Q: What chemical problem does this site on the DRBM domain of Gloeobacter violaceus ribonuclease 3 pose?

A: It mixes proline-rich loops and nonpolar side chains with acidic strand residues and helical lysines, so a binder must cover greasy surface while accommodating both charges. Structures and outcomes here are computed rather than measured, with each effect resting on a model's assessment of the interface.

Q: The target sequence is: NHKSALQELTQKLAAGELPEYRLVDPGPPFRYEVWALGRLWGSGEGPSKKLAQQRAARGAYAALRS

The starting antibody Fv is: VH: QVQLVESGGGVVQPGRSLRLSCAASGFTSDYYGDHWVRQAPGKGLEWVALITYKRGNKYYADSVKGRFTISRDNSKNTVYLQVNTLRAEDTALYYCARKFYFIEGRILREHPYWGQGTLVTVSS VL: QSVLTQPPSVSAAPGQMVTISCSGSSSIFDDNDVSWYQHLPGTAPKLLIYDDDERESGIPDRFSGSKSGTSVTLGITGLQTGDEADYYCGTWDVSLEANVFGGGTKLTVL

Structure prediction before any mutation:
Amino acid sequence: NHKSALQELTQKLAAGELPEYRLVDPGPPFRYEVWALGRLWGSGEGPSKKLAQQRAARGAYAALRS
Amino acid sequence: QVQLVESGGGVVQPGRSLRLSCAASGFTSDYYGDHWVRQAPGKGLEWVALITYKRGNKYYADSVKGRFTISRDNSKNTVYLQVNTLRAEDTALYYCARKFYFIEGRILREHPYWGQGTLVTVSS
Amino acid sequence: QSVLTQPPSVSAAPGQMVTISCSGSSSIFDDNDVSWYQHLPGTAPKLLIYDDDERESGIPDRFSGSKSGTSVTLGITGLQTGDEADYYCGTWDVSLEANVFGGGTKLTVL
């Protein structure tokens, strides 16, 4: 679950920080951005809000680990 | 004060066309989608069509695909439903609805605003 | 025939509780959020619940939503005569690329 993995990673990097999911485009398809540490780290879109957030989290997780 | 007002309904013969209008006023954000929903006499609610604001994606119920077209004129803040090749089963009260999305605290909220409906009667 | 199935009617006495079910395939509910609407004759539909279990602003906490497997449920406790209405579940169907409503449930408060 990339949302959970991203949350753990941001908390490691900046004690207690939680990712913020921002709706960019109401859908369908819905598009979200994920913000953490004051910056945009990923985005994703999908047919539901849940799936769009999961896809955004996957991208942000990969970006934060690199 | 936000408002949606439908118009353009009437009595028409099968095979004919109408253009329904939904005039919107008082809205201050573009995080929404505009829907048409209808209710035939003695029946439940049936979703008909959606146009999304930013991308303008258009979606239709199977029952109306190829016959109905949703569109928007942003300069008039009006959403249209062109209803072509009308059939008896299209007889219904047609509502427009604007489903609005906003953040309150850290929680995404949504709220649909509805019009009063415009009646379409398809009769020989 | 609706993709989402609801009982045609339910009833209970004032002060009691009812549940209204909305059944569909597991795939329609796994991928999509469910909304519940109240519809009184002569008025526009009113959103009660969105995202499966989130109450709309101004909706009292005696209305609740839940989702389990192939079914979603609207719960109404402390029934009042003003709760008599038609109730609809709705969701986006990814395969149809369309919103769908259930057939509706008439609630009678006796």
């Amino acid at each position: 679950n990339h949302k959970s993995a991203l949350q753990e990673l941001t908390q490691k990097l900046a004690a207690g920080e939680l990712p913020e999911y921002r709706l960019v485009d109401p859908g369908p398809p819905f598009r979200y951005e994920v913000w953490a540490l004051g910056r945009l780290w990923g985005s994703g879109e999908g047919p539901s809000k849940k799936l769009a957030q999961q896809r955004a989290a996957r991208g942000a997780y990969a970006a934060l680990r690199s | 004060q936000v408002q949606l007002v439908e118009s353009g309904g009437g009595v028409v013969q099968p095979g004919r066309s109408l253009r329904l209008s939904c005039a919107a006023s008082g809205f201050t954000s573009d995080y929404y989608g505009d829907h048409w929903v209808r209710q035939a006499p003695g029946k439940g609610l049936e979703w008909v069509a959606l146009i999304t604001y930013k991308r303008g994606n258009k979606y239709y119920a199977d029952s109306v695909k190829g016959r109905f077209t949703i569109s928007r004129d942003n300069s008039k803040n009006t959403v249209y439903l062109q209803v072509n090749t009308l059939r008896a089963e299209d007889t219904a009260l047609y509502y427009c609805a604007r489903k609005f999305y906003f953040i309150e605290g850290r929680i995404l909220r949504e709220h649909p605003y509805w019009g009063q409906g415009t009646l379409v009667t398809v009769s020989s | 025939q609706s993709v989402l199935t609801q009982p045609p009617s339910v009833s209970a006495a004032p002060g009691q509780m009812v549940t209204i079910s909305c059944s569909g395939s597991s795939s329609i509910f796994d991928d999509n959020d469910v909304s519940w609407y109240q519809h009184l004759p002569g008025t526009a539909p009113k959103l009660l619940i969105y995202d499966d279990d989130e109450r709309e602003s101004g909706i009292p906490d005696r209305f609740s939503g839940s989702k389990s497997g192939t079914s979603v449920t609207l719960g109404i406790t402390g029934l009042q005569t003003g709760d008599e209405a038609d109730y609809y579940c709705g969701t986006w169907d990814v395969s149809l690329e369309a919103n769908v409503f259930g057939g509706g449930t008439k609630l009678t408060v006796l």

How are residues named?

A: H: and L: mark the binder's heavy and light chains, and target residues have no prefix. Numbering is sequential along each chain.

Q: What does L:W92F, in CDR-L3, do?

A: It ranks better and is carried forward. Either ring rests against P28, but L:D33 now touches S48 and hydrogen-bonds to the K49 backbone. The smaller ring may let the light chain settle closer.

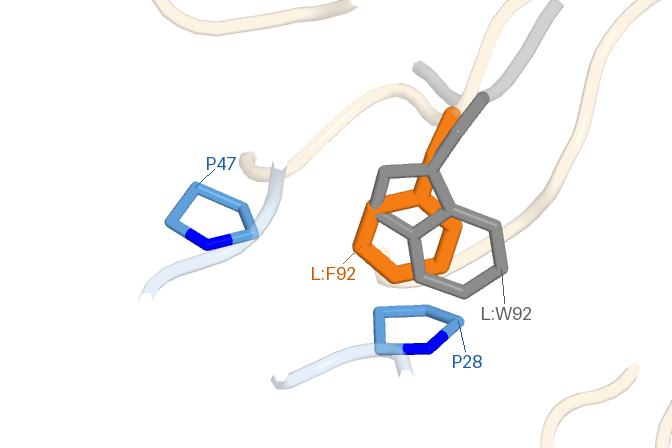
L:W92F is shown with the old side chain gray, the new one orange, and target P28 and P47 blue. These views use one predicted model apiece and draw its polar contacts as dashes; a bond that most other predictions lack is treated as absent in the text.

Q: What about H:N57D in CDR-H2 with H:Y101L in CDR-H3?

A: The pair ranks far worse than the best design so far. Leucine keeps the tyrosine's contacts with L23 and P26 but loses F30. H:N57 only grazes P28 and P29, whereas aspartate puts negative charge near E45. The binder shifts, losing contacts at L23, G27 and P28. Either mutation could be responsible.

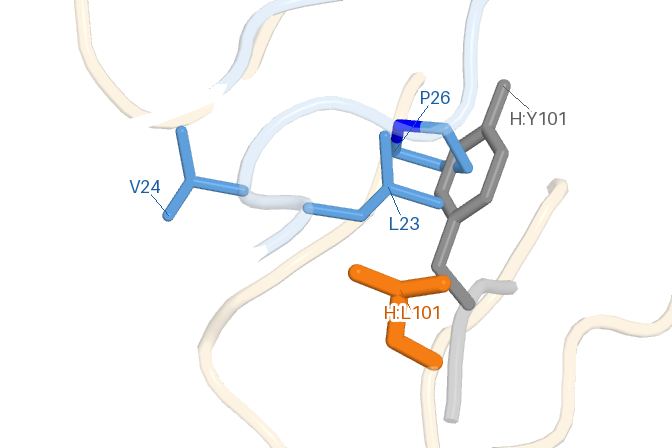
H:Y101L is shown near L23, V24 and P26, with the old binder overlaid on the new pose.

Q: How does L:F92L fare?

A: It is a far poorer predicted binder. With the ring against P28 replaced, the model finds no reliable placement for the antibody. Taken with the tryptophan result, this suggests that a flat but compact side chain suits the proline.

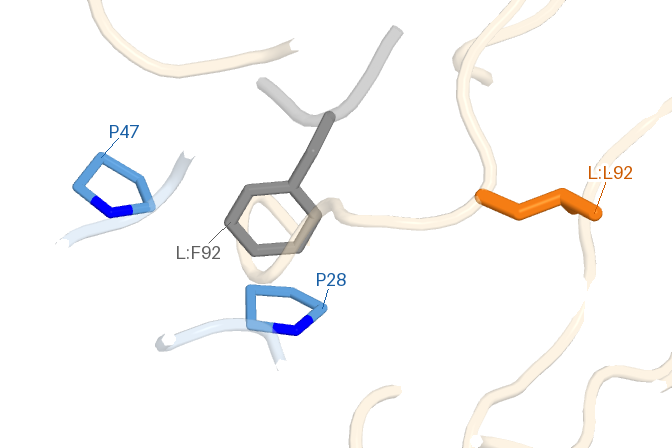
L:F92L is overlaid on the earlier pose beside P28 and P47.

Q: And H:T52S, in CDR-H2?

A: It is predicted to be harmful. Both residues lie against G27, while packing on D25 passes from H:R55 to H:K54. Threonine's methyl group may help shape the loop, but the contacts give no clear explanation.

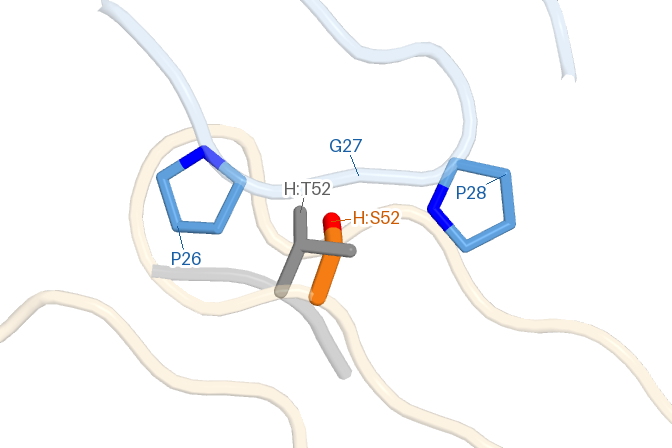
H:T52S appears with P26, G27 and P28.

Q: What happens with H:Y32N and L:N32S, in CDR-H1 and CDR-L1?

A: The variant is predicted to bind more weakly. Both positions are peripheral: the heavy residue brushes P26 either way, and the light one still brushes S48 but no longer P47. H:K54 gains a hydrogen bond to the V24 backbone, while H:Y31 loses L23, so the cost may be indirect.

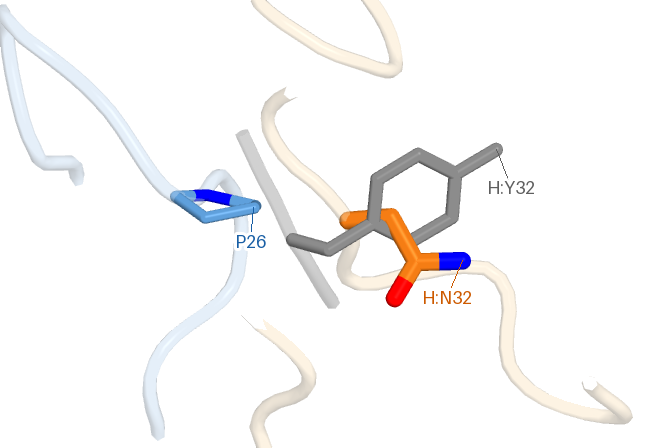
H:Y32N appears beside P26.

Q: What does H:Y101N do?

A: It ranks far worse. Tyrosine spans L23, P26 and F30, and with asparagine no convincing complex emerges. A small polar amide is probably poor cover for that nonpolar patch.

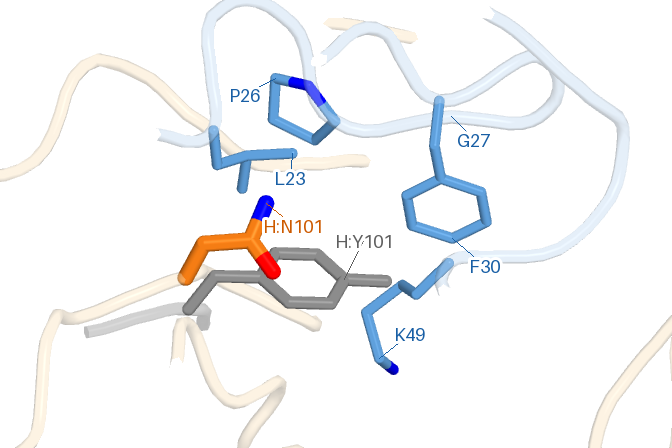
H:Y101N is overlaid on the earlier pose near L23, P26 and F30.

Q: And H:Y101I?

A: This too is a far poorer predicted binder, with no dependable pose. Being hydrophobic is apparently insufficient, since a branched chain lacks a ring's reach and broad face.

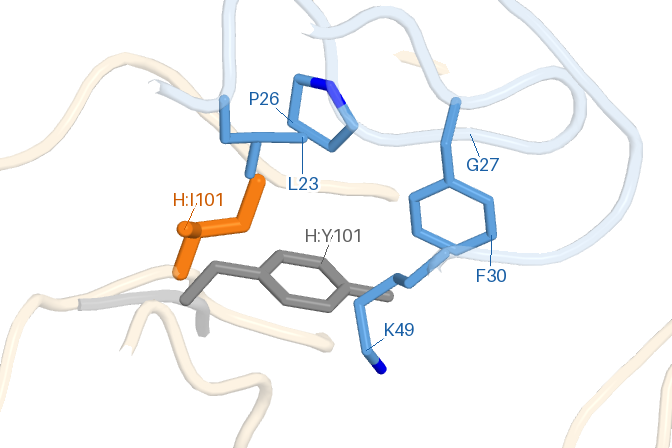
H:Y101I is overlaid on the earlier pose near L23, P26 and F30.

Q: How about H:Y59M, in CDR-H2?

A: Weaker binding is predicted. Tyrosine both leans on P28 and hydrogen-bonds to its backbone, whereas methionine keeps only the packing. The missing bond is a plausible cause, though L:K67 also comes near the like-charged K50.

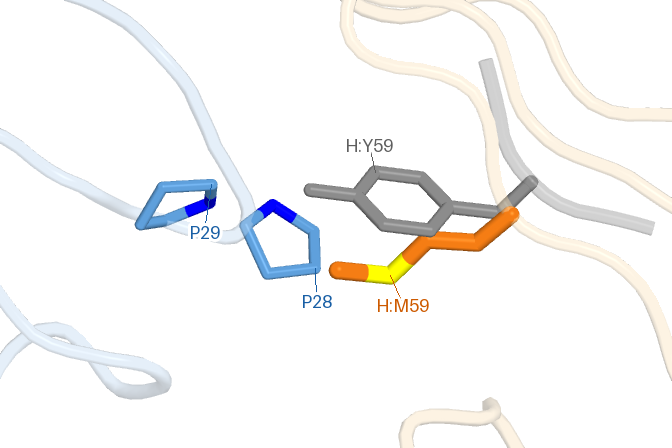
H:Y59M appears with P28 and P29.

Q: What comes of H:E110W, in CDR-H3?

A: It is predicted to be very harmful. Glutamate forms a salt bridge with K49, which bulky, neutral tryptophan cannot make. The variant cannot be placed with confidence, so lost charge and added bulk both remain possible causes.

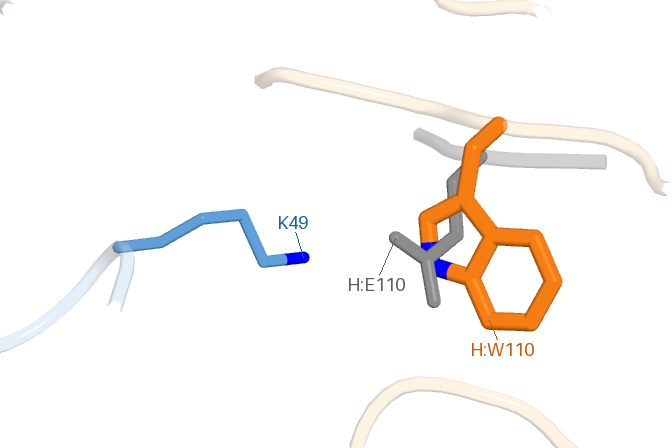
H:E110W is overlaid on the earlier pose beside K49.

Q: What of the trial pairing H:R55H in CDR-H2 with L:D31Q in CDR-L1?

A: It ranks worse. Arginine forms salt bridges with D25 and E45, despite nearby R31. Histidine touches and hydrogen-bonds to D25 but makes neither bridge, and H:T52 loses G27. Glutamine preserves the aspartate's backbone hydrogen bond to S48 and its contact with L51. That points toward the lost arginine, without isolating it.

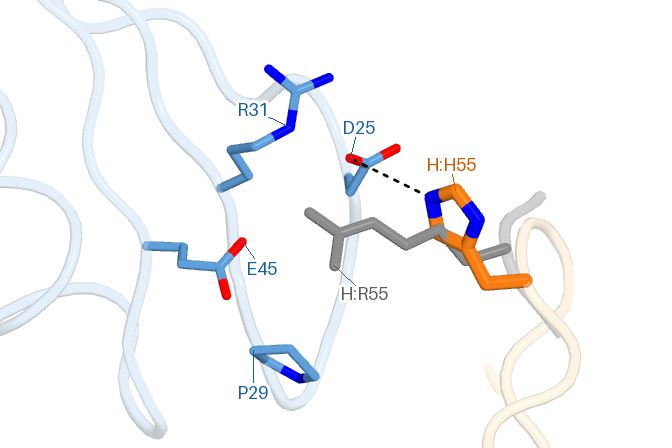
H:R55H appears with D25, P29, R31 and E45.

Q: How does H:Y101F compare?

A: It is a poorer predicted binder, though it falls less than the other variants at this position. The ring still covers L23, P26 and F30, and also touches K49. An aromatic face seems to supply much of what is needed, but the contacts do not explain the hydroxyl's advantage.

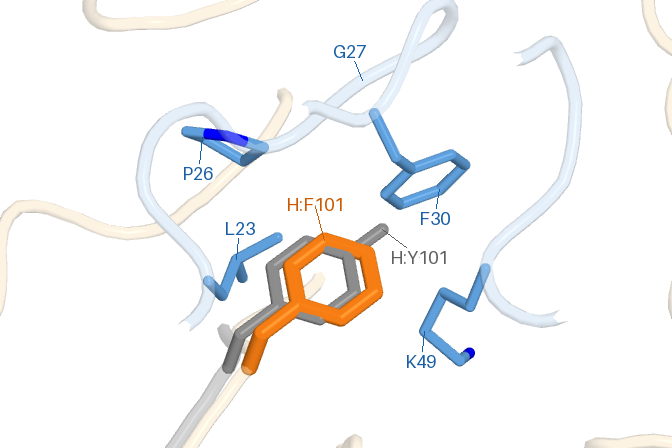
H:Y101F appears with L23, P26, F30 and K49.

Q: What about H:I103Y in CDR-H3 with L:V94I in CDR-L3?

A: Together they are predicted to be helpful, and both join L:W92F in the best design so far. H:I103 has no consistent contact, whereas tyrosine hydrogen-bonds to the backbone of Y21 and L23. L:I94 sits against P47 as valine does, and L:F92 now reaches it too, although contacts with Y32 and S48 are lost elsewhere. Satisfying the strand's backbone groups is a likely benefit, but neither mutation is tested alone.

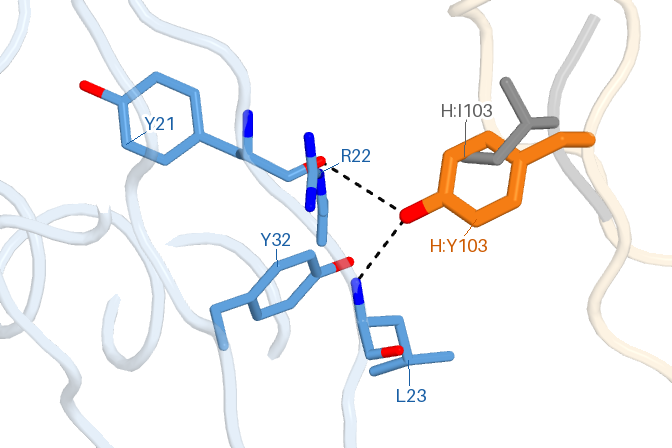
H:I103Y appears with Y21, R22, L23 and Y32.

Q: And H:Y59M combined with the reversion L:F92W?

A: That ranks worse, in line with the separate comparisons at both positions. Methionine again gives up the bond to the P28 backbone. Tryptophan stays on P28 and trades packing on P47 for a hydrogen bond to its backbone, while L:D33 loses its bond to K49.

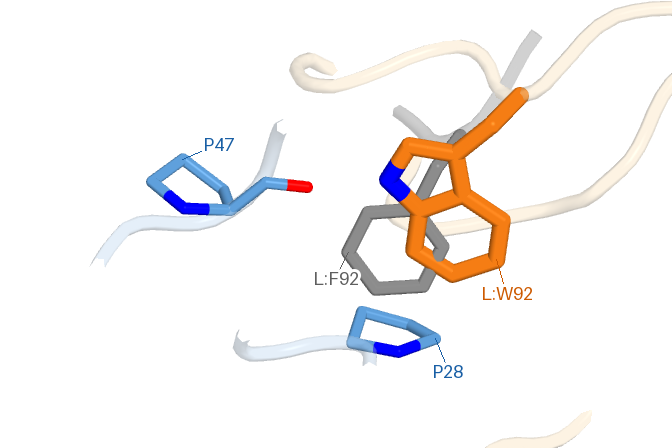
L:F92W appears with P28 and P47.

Q: What does L:E56P, in CDR-L2, do?

A: The variant is predicted to bind more weakly. Neither residue holds a contact with the target, yet the pose moves, separating H:Y31 from P26 and L:F92 from P47. Proline's backbone restriction or the lost charge may act from a distance.

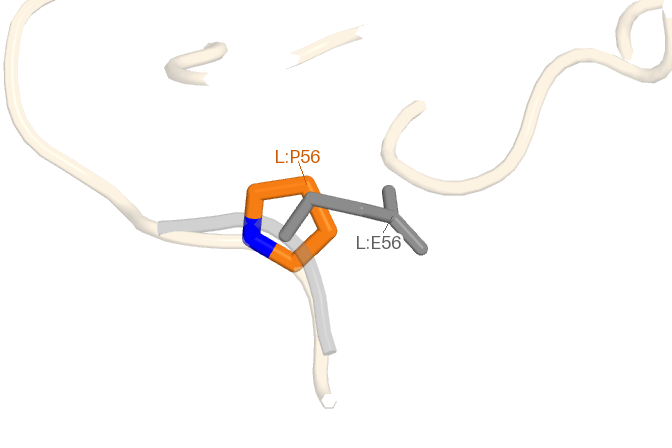
L:E56P is shown with the old binder overlaid on the new pose and no target residue close enough to draw.

Q: How do H:Y53S in CDR-H2 and L:D33E in CDR-L1 fare?

A: They give a better predicted binder, and both are kept. L:D33 touches K50 and hydrogen-bonds to the K49 backbone. Glutamate bonds to the backbones of both lysines and lies along S48, K49 and K50, perhaps thanks to its extra methylene. Heavy position 53 only skims P26 either way, but neighbouring H:K54 now meets that proline, so either mutation may contribute.

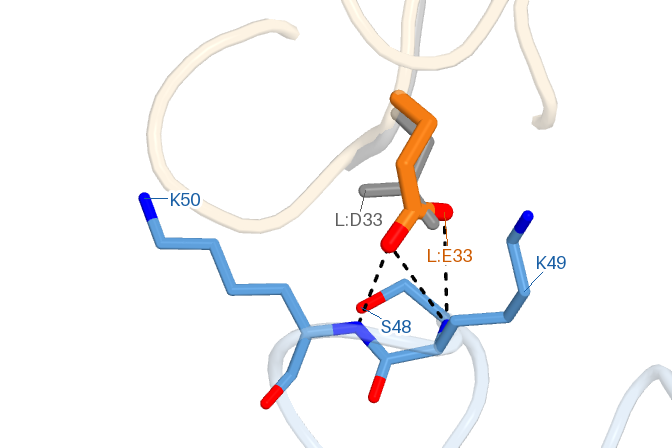
L:D33E appears with S48, K49 and K50.

Q: What about H:R55N with H:Y101I?

A: The pair ranks far worse, and the model settles on no trustworthy complex. It removes both the charge that pairs with D25 and E45 and the ring over L23, P26 and F30. H:Y101I alone is very costly in an earlier design, so the asparagine's share is unknown.

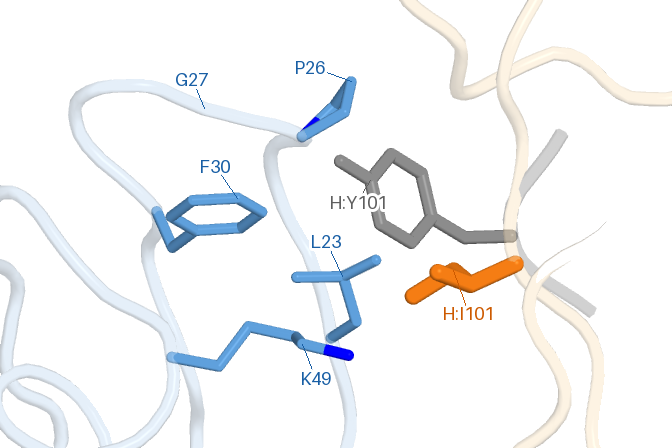
H:Y101I is overlaid on the earlier pose near L23, P26, F30 and K49.

Q: Which design is best overall?

A: The one carrying H:Y53S, H:I103Y, L:D33E, L:W92F and L:V94I. It ranks far better than the start, and its predicted interface is moderately confident.

Its sequence is: VH: QVQLVESGGGVVQPGRSLRLSCAASGFTSDYYGDHWVRQAPGKGLEWVALITSKRGNKYYADSVKGRFTISRDNSKNTVYLQVNTLRAEDTALYYCARKFYFYEGRILREHPYWGQGTLVTVSS VL: QSVLTQPPSVSAAPGQMVTISCSGSSSIFDDNEVSWYQHLPGTAPKLLIYDDDERESGIPDRFSGSKSGTSVTLGITGLQTGDEADYYCGTFDISLEANVFGGGTKLTVL

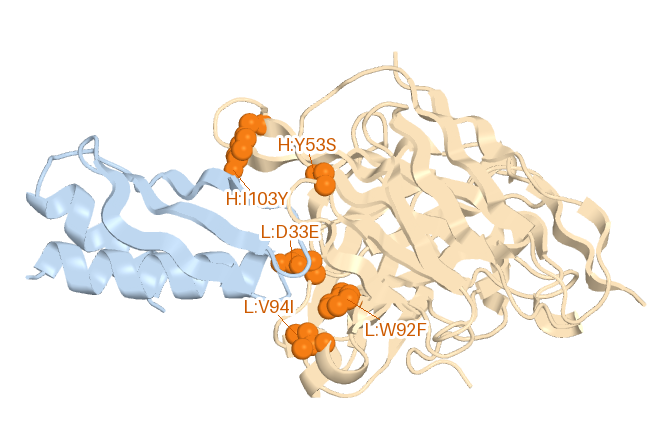
The final complex shows the target in pale blue, the binder in pale orange, and side chains that differ from the start as orange spheres.

Q: What does this target want from a binder?

A: The predictions favor aromatic rings on its nonpolar surfaces: H:Y101 over L23, P26 and F30, L:F92 against P28 and P47, and H:Y59 packing on P28 while bonding to its backbone. Beside G27, H:T52 is preferred to serine. They also favor complementary charges, with H:E110 at K49 and, less certainly, H:R55 at D25 and E45. Polar side chains long enough to reach the target backbone, H:Y103 and L:E33, look useful, though each arrives with a second mutation.

They argue against replacing those three rings with non-aromatic side chains, dropping the H:Y101 hydroxyl, enlarging L:F92 to tryptophan, giving up the salt bridges, or putting proline at L:E56, even though it makes no steady contact.